The target is a DUF2750 domain-containing protein from Bacillales: MKLIKQFILKRPAEKRLTYFYAMVVTDEQVWLLRDKNNGDLLLLEDEGEYHFLLPVWPSRSFAEIEAAKIDHNSYEAFNVPLTTFLDDILVDIENDRGIAVIFPNGKDSNIQSRDEIKEMIRNL

The starting nanobody, numbered sequentially rather than by an antibody scheme: QGQLVESGGGLVQPGGSLRLSCADAGSTSKLYSQAWYRQAPGKERELVARIGFLGSTNYADFVKGRFTISRDNAKSTLYLQMNSLKPEDTAMYYCARKDYADPDSDTYWGQGTRVTVSA

Computed backbone of the complex, before any changes:
Amino acid sequence: MKLIKQFILKRPAEKRLTYFYAMVVTDEQVWLLRDKNNGDLLLLEDEGEYHFLLPVWPSRSFAEIEAAKIDHNSYEAFNVPLTTFLDDILVDIENDRGIAVIFPNGKDSNIQSRDEIKEMIRNL
Amino acid sequence: QGQLVESGGGLVQPGGSLRLSCADAGSTSKLYSQAWYRQAPGKERELVARIGFLGSTNYADFVKGRFTISRDNAKSTLYLQMNSLKPEDTAMYYCARKDYADPDSDTYWGQGTRVTVSA
Repeated sequence: MKLIKQFILKRPAEKRLTYFYAMVVTDEQVWLLRDKNNGDLLLLEDEGEYHFLLPVWPSRSFAEIEAAKIDHNSYEAFNVPLTTFLDDILVDIENDRGIAVIFPNGKDSNIQSRDEIKEMIRNL
Repeated sequence: QGQLVESGGGLVQPGGSLRLSCADAGSTSKLYSQAWYRQAPGKERELVARIGFLGSTNYADFVKGRFTISRDNAKSTLYLQMNSLKPEDTAMYYCARKDYADPDSDTYWGQGTRVTVSA
């Protein structure tokens, strides 16, 4: 079980992106991280053109693995419906010049806009 | 859960102004959006203005810069400043909250405050 997750985490960002889409279409949920104490959504600084990045994961366990790397016990995983993610959360994120970063593993990741995610899901 | 209580409605002449307030003391999460909706008799409820959890705002096309949604987090109060009011703005005005961390994912509604724009 754990070896399979480590294998997926080590795959290139493109393959993790494909895995993400398969999981979120099936489960109709997206996993996020929030501060355990104040409930603030975890947002990452972007060195590029975006105000910030919203990291997202296909499952609780993958989100928890990345939470442990960021800060010892500061963040917890929570899930939202895929429709809430697309129609509420990402709308707010992009209105504030943020963007989603899909299934980051600490080395690489894919940035996806709301429109790109909706288009990909429609073609599955 | 939470209770939403609107106030500030009333009778106003065309071209006048009103400020609606919505007391929202119930949320324990920062992950929510808030909105004002309105419903005229015999019509469907429609979005007027929305403010997201990061503070960004969206307005219905009919607002045309006349209304401003805002939030005072210290007072747990949502506002709608309505200027240049027209007779077609006559409706019941409702505040609403959608809490993303609430497992029910329901929208919570107030009871509404009436706005009448008439000479």

All structures and binding outcomes here are predicted, not measured.

## Mutant 1

In Leu31Phe/Ala101Phe/Asp106Asn, the original Leu31 rests against target Phe78, Ala101 grazes target Arg34, and Asp106 has no steady partner. With these swaps included, the binder is predicted to underperform the starting design, which remains the current lead. No reliable pose emerges, so contacts cannot explain the loss.

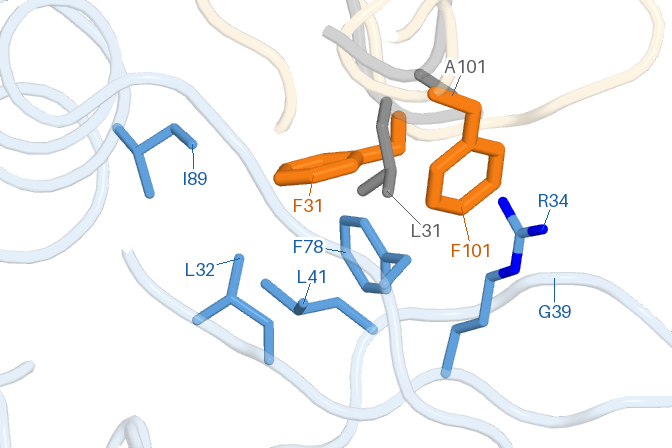
Leu31Phe/Ala101Phe near target Arg34, Leu41 and Phe78, with old side chains gray, new ones orange and target residues blue. Here and below, any dashes link polar atoms that lie close in one sampled model; the text follows the consensus of the predictions, so the two can differ.

## Mutant 2

Tyr100Phe/Ala101Tyr changes a ring lying against target Thr84, Asp88 and Ile89, and the alanine beside target Arg34. There is reason to expect weaker binding. The pose is uncertain, though both mutants so far put a ring at 101, where room may be limited.

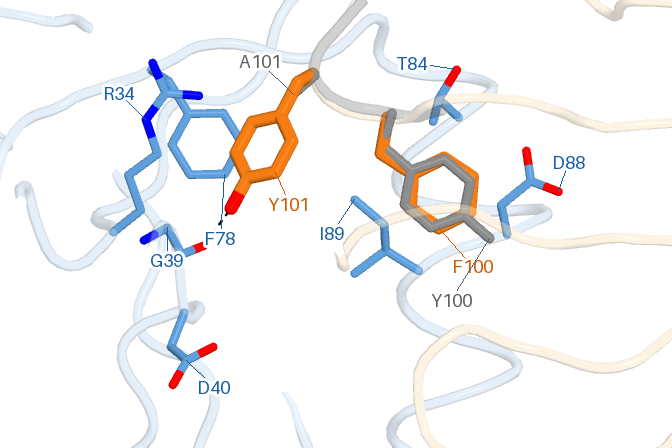
Tyr100Phe/Ala101Tyr near target Arg34, Thr84, Asp88 and Ile89.

## Mutant 3

Pro103Gly/Ser105Ala replaces a CDR3 proline with no steady contact and a serine that brushes target Pro81. For this pair, predicted binding is higher, making it the current lead.

Gly103 hydrogen bonds backbone to backbone with target Asn79, Ala105 sits against target Thr84, and binder Asp102 gains a salt bridge to target Arg34. Glycine has the backbone NH and flexibility that proline lacks, which probably lets the loop settle against the target strand.

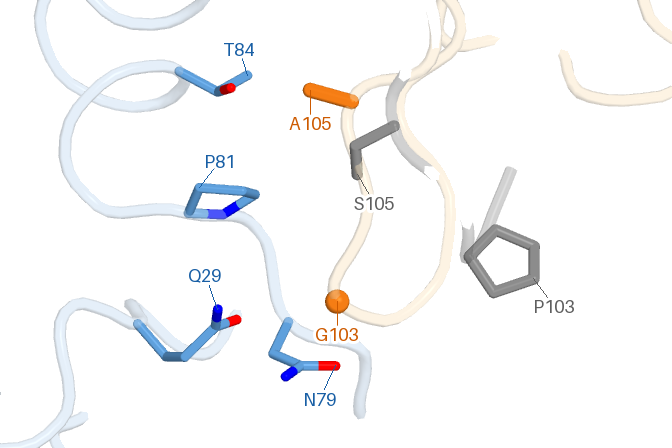
Pro103Gly/Ser105Ala near target Gln29, Asn79, Pro81 and Thr84, with the old binder laid onto the new pose.

## Mutant 4

Ser56Gly/Asp102Lys removes a serine lightly touching target Asp92 and Asn95, and the aspartate paired with target Arg34. Against the current lead, it is predicted to lose heavily on binding.

Gly56 has no steady contact, Lys102 only grazes target Asn79, and binder Gly103 loses a hydrogen bond to that residue. Binder Ala101 gains a backbone hydrogen bond to Arg34. Charge repulsion between Lys102 and Arg34 is a plausible cause, though neither swap is isolated.

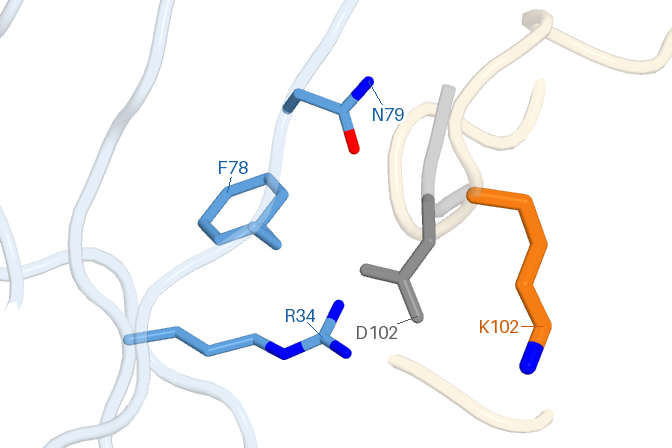
Asp102Lys near target Arg34, Phe78 and Asn79.

## Mutant 5

Gly103Thr changes the residue whose backbone bonds to target Asn79. As long as it is included, the binder is expected to trail the current lead. Thr103 makes no steady contact and the salt bridge to target Arg34 disappears, although binder Tyr100 gains a hydrogen bond to target Asp92. A branched side chain may disfavor the loop shape glycine allows.

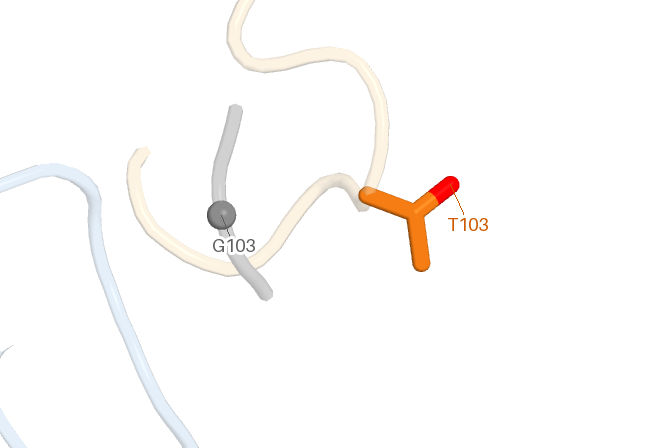
Gly103Thr, with the old binder laid onto the new pose and no target residue close enough to draw.

## Mutant 6

Gly103Pro returns proline to that same contact with target Asn79, keeping Ala105. There is reason to expect much weaker binding. Pro103 merely skims target Asn79 and Pro81, and the Arg34 bridge is lost again. This points to glycine as the main contributor in mutant 3.

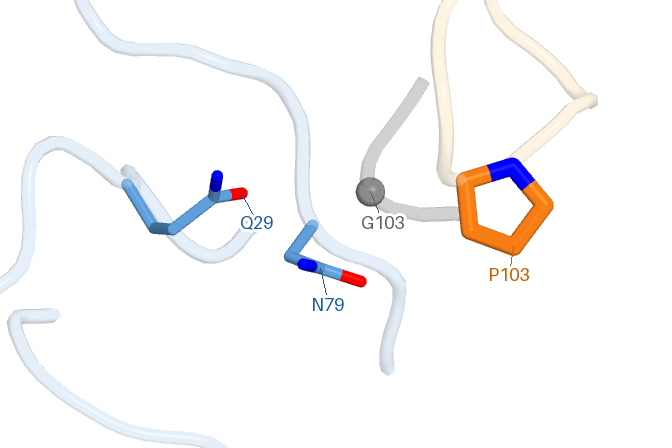
Gly103Pro near target Gln29 and Asn79.

## Mutant 7

Tyr100Lys replaces the ring covering target Thr84, Asp88 and Ile89. For this swap, computed binding is far lower, with no dependable pose. Lysine could in principle pair with Asp88, but this helical patch seems to prefer a broad aromatic surface.

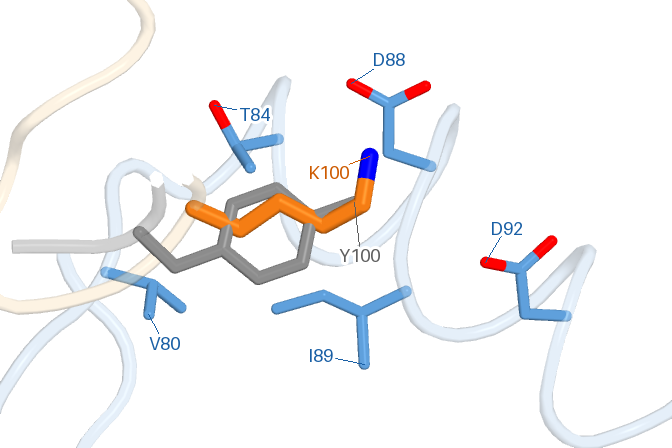
Tyr100Lys near target Thr84, Asp88, Ile89 and Asp92.

## Mutant 8

Arg50Asn changes the CDR2 arginine that forms salt bridges with target Asp88 and Asp92. Against the current lead, it likely loses on predicted binding. Asn50 finds no steady partner, presumably because it is too short and lacks the charge to engage those acids.

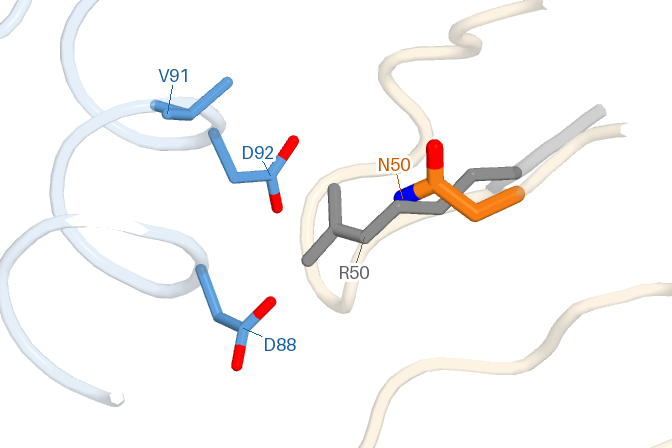
Arg50Asn near target Asp88, Val91 and Asp92.

## Mutant 9

Ala101Gly trims a residue that now brushes target Asn79 and Val80. With this swap included, the binder is predicted to outbind the current lead, and takes its place. Gly101 lightly touches target Phe78, Asn79 and Val80. So small a contact change hardly explains the gain, but extra backbone freedom might.

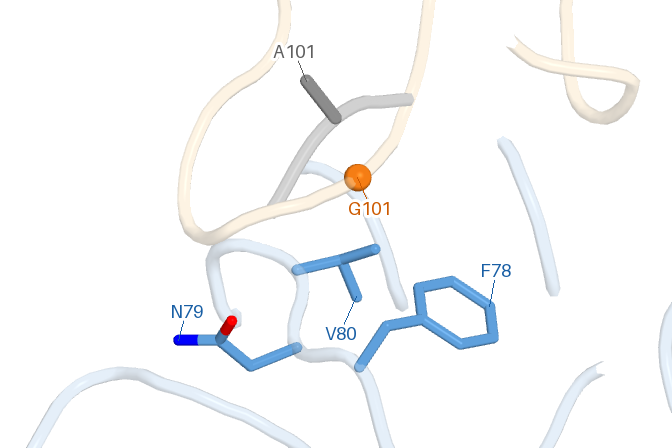
Ala101Gly near target Phe78, Asn79 and Val80.

## Mutant 10

In Ser29Phe/Asn58Thr/Tyr100Phe, the outgoing Ser29 has no steady contact, Asn58 grazes target Asn95, and Tyr100 lies against target Thr84 and Asp88. There is reason to expect stronger binding, and all three swaps carry forward.

Phe29 spreads across target Arg34 and the Lys36 to Gly39 loop, while Thr58 and Phe100 keep their predecessors' contacts. Binder Lys30 lets go of target Gly39 and Asp40, and binder Leu31 leaves target Phe78. The new CDR1 packing may outweigh those losses, but no swap is tested alone.

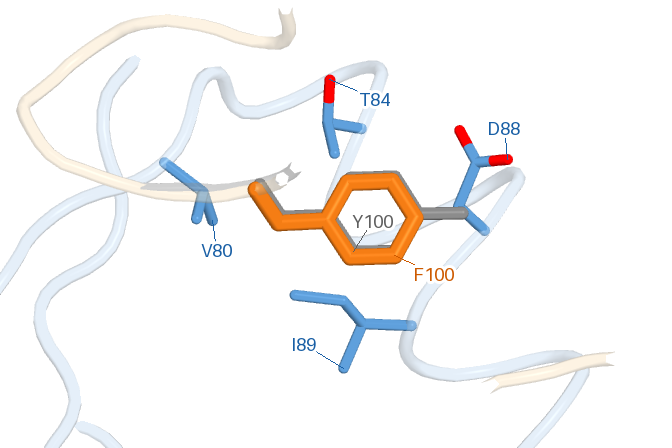
Tyr100Phe near target Val80, Thr84, Asp88 and Ile89.

## Mutant 11

Ser56Asp changes the serine at the edge of target Asp92 and Asn95. Here modelled binding is far lower, and the pose is unreliable. A new carboxylate beside Asp92 probably brings charge repulsion.

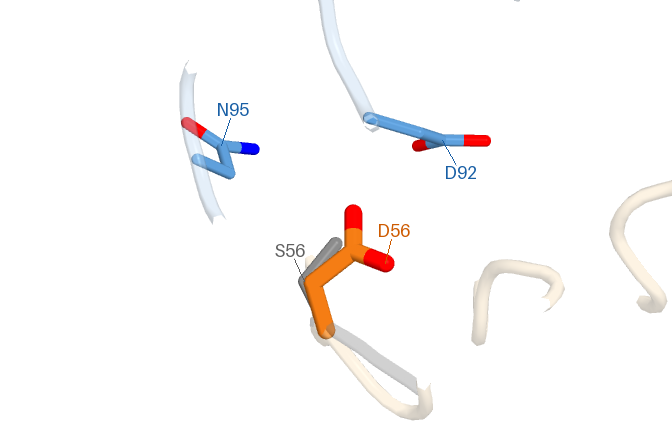
Ser56Asp near target Asp92 and Asn95, with the mutant laid onto the earlier pose.

## Mutant 12

Phe53Leu replaces a ring nestled among target Leu41, Ile89, Asp92 and Ile93. Against the current lead, it is predicted to lose by a wide margin.

Leu53 keeps a backbone hydrogen bond to Asp92 but no longer reaches Leu41 or Ile93. Binder Phe29 also loses much of its packing. Leucine apparently underfills this hydrophobic patch, with effects reaching CDR1.

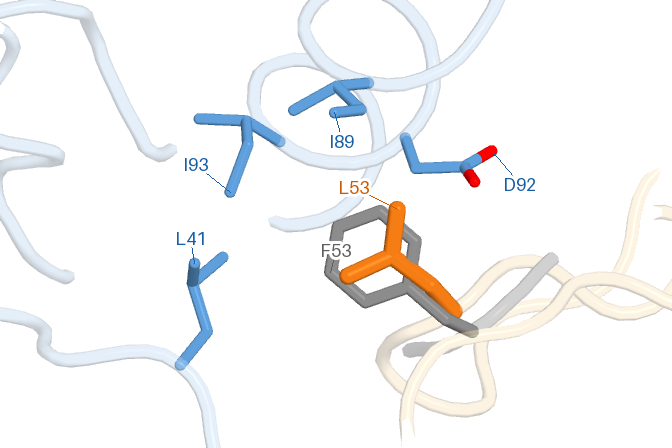
Phe53Leu near target Leu41, Ile89, Asp92 and Ile93.

## Mutant 13

Phe29Ser/Gly103Pro reverts the ring on the target loop and the glycine now bonded to target Gln29 and Asn79. As long as both swaps are included, the binder is expected to underperform the current lead.

Ser29 has no steady contact, Pro103 only brushes the target, and binder Asp102 loses its bonds to target Arg34 and Asn79. Binder Lys30 and Leu31 regain target Asp40 and Phe78, perhaps cushioning the loss.

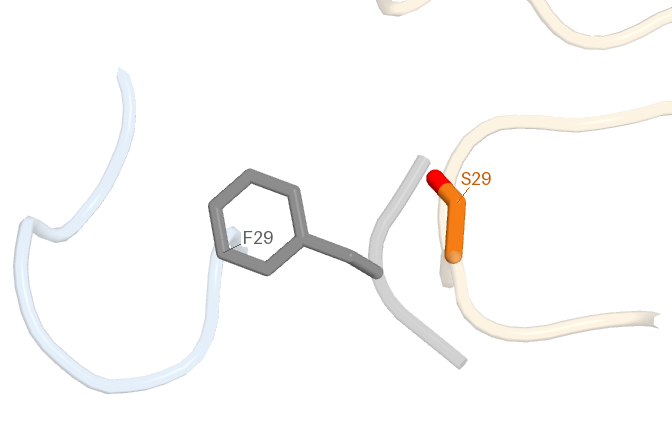
Phe29Ser, with the old binder laid onto the new pose and no target residue close enough to draw.

## Mutant 14

Phe29Tyr/Asp102Tyr/Gly103Gln alters the residues holding the target's Lys36 loop, Arg34, Asn79 and Gln29. There is reason to expect far weaker binding. Tyr29 just reaches target Arg34, while Tyr102 and Gln103 only skim the area around Asn79. Losing loop packing, a salt bridge and backbone bonds together probably accounts for the drop.

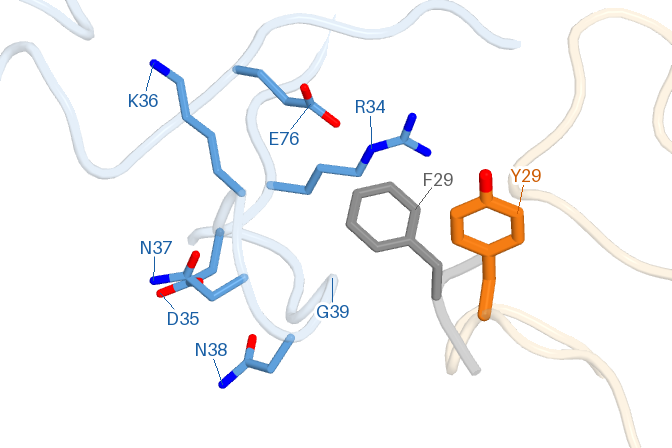
Phe29Tyr near target Arg34 through Gly39 and Glu76.

## Mutant 15

Lys98Thr/Asp102Thr replaces the salt bridge partners of target Asp88 and Arg34, respectively. For this pair, predicted binding is much lower. Thr98 scarcely meets Asp88, Thr102 has no steady contact, and binder Arg50 loses its bridge to target Asp92. Short, neutral side chains seem unable to replace these charge pairs, though their separate shares are unknown.

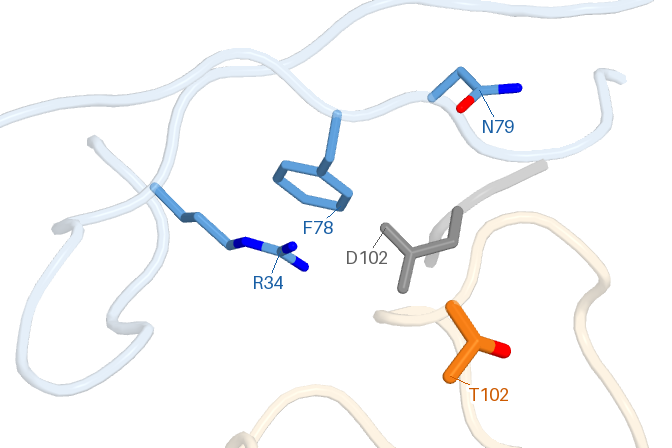
Asp102Thr near target Arg34, Phe78 and Asn79.

## Mutant 16

Gly52Ala/Phe53Arg/Gly103Thr changes a glycine grazing target Asp92, the ring on the hydrophobic patch, and the glycine bonded to target Gln29 and Asn79. Against the current lead, it is predicted to lose badly, with no trustworthy pose. Burying arginine could be costly, and Gly103Thr is already unfavorable alone.

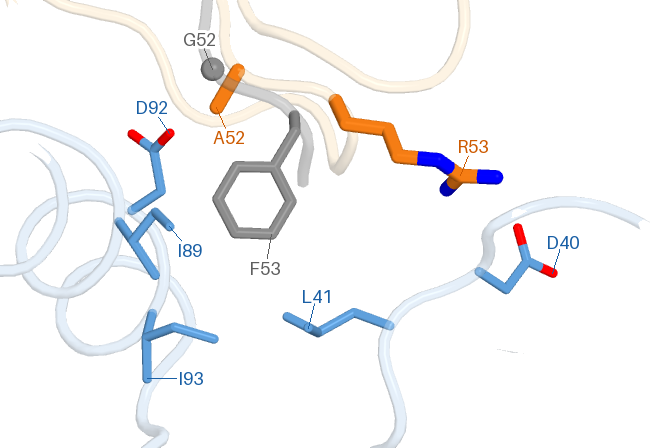
Gly52Ala/Phe53Arg near target Leu41, Ile89, Asp92 and Ile93, with the mutant laid onto the earlier pose.

## Mutant 17

Leu31Trp/Phe53Trp/Ser56His enlarges both residues lying against target Leu41, plus the serine near target Asp92 and Asn95. With these swaps included, the binder is expected to fall far behind the current lead. Crowding is plausible, but there is no reliable pose to confirm it.

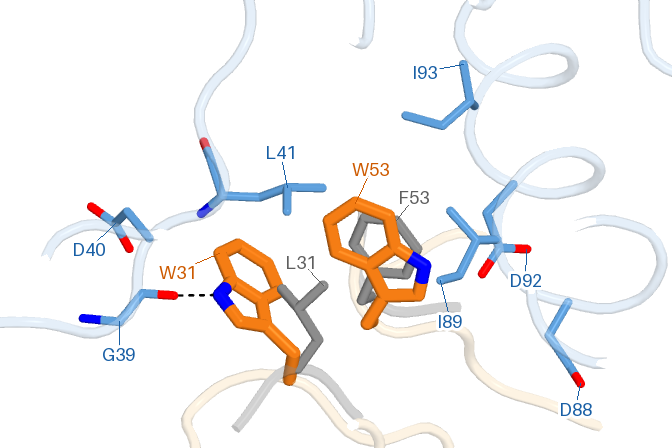
Leu31Trp/Phe53Trp near target Leu41, Ile89, Asp92 and Ile93.

## Mutant 18

In Leu31Val/Arg50Asn/Phe100Tyr, the outgoing Leu31 touches target Leu41, Arg50 bridges target Asp88 and Asp92, and Phe100 covers target Thr84 and Asp88. There is reason to expect much weaker binding.

Val31 and Tyr100 preserve those contacts, with Tyr100 adding target Ile89, but Asn50 disengages and binder Phe29 loses some packing. Given mutant 8, the missing arginine probably explains part of the drop.

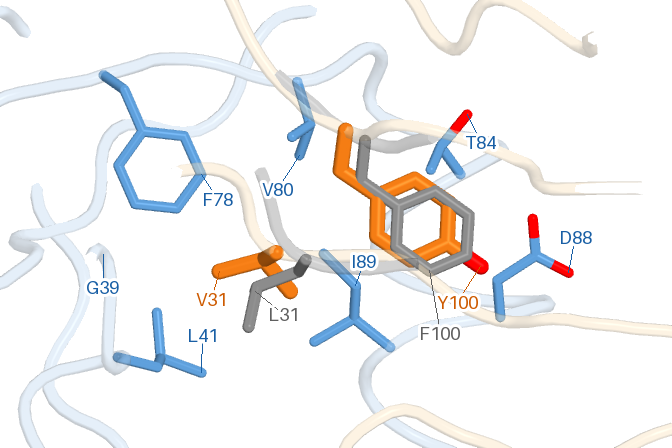
Leu31Val/Phe100Tyr near target Leu41, Thr84, Asp88 and Ile89.

## What this target wants

The overall best is mutant 10, carrying Ser29Phe/Asn58Thr/Tyr100Phe/Ala101Gly/Pro103Gly/Ser105Ala. It has a confidently modelled interface and is predicted to bind far better than the start.

Its sequence: QGQLVESGGGLVQPGGSLRLSCADAGSTFKLYSQAWYRQAPGKERELVARIGFLGSTTYADFVKGRFTISRDNAKSTLYLQMNSLKPEDTAMYYCARKDFGDGDADTYWGQGTRVTVSA

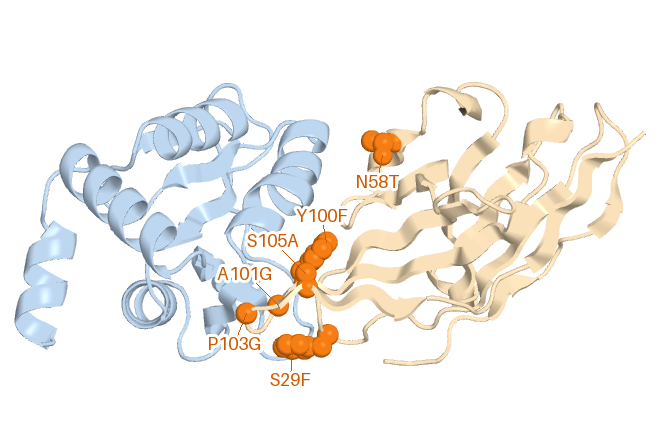
The final complex, with the target pale blue, the binder pale orange and side chains that differ from the start as orange spheres.

Along the target's helix, the predictions favor positive charges at binder Arg50 and Lys98 facing the acidic Asp88 and Asp92 surface, Phe53 filling the hydrophobic patch, and an aromatic ring at 100. Along the target's Asn79 strand, they favor flexible glycines at binder 101 and 103, with Asp102 between them pairing with target Arg34. Binder Phe29 appears to suit the Lys36 loop, although its contribution is never isolated.

The predictions argue against proline or threonine at binder 103, aspartate at 56, lysine at 100, leucine at 53, and removing the salt bridge partners. Bulky rings at 31 or 101 and tryptophan or arginine at 53 also look risky, but that evidence comes only from combined swaps.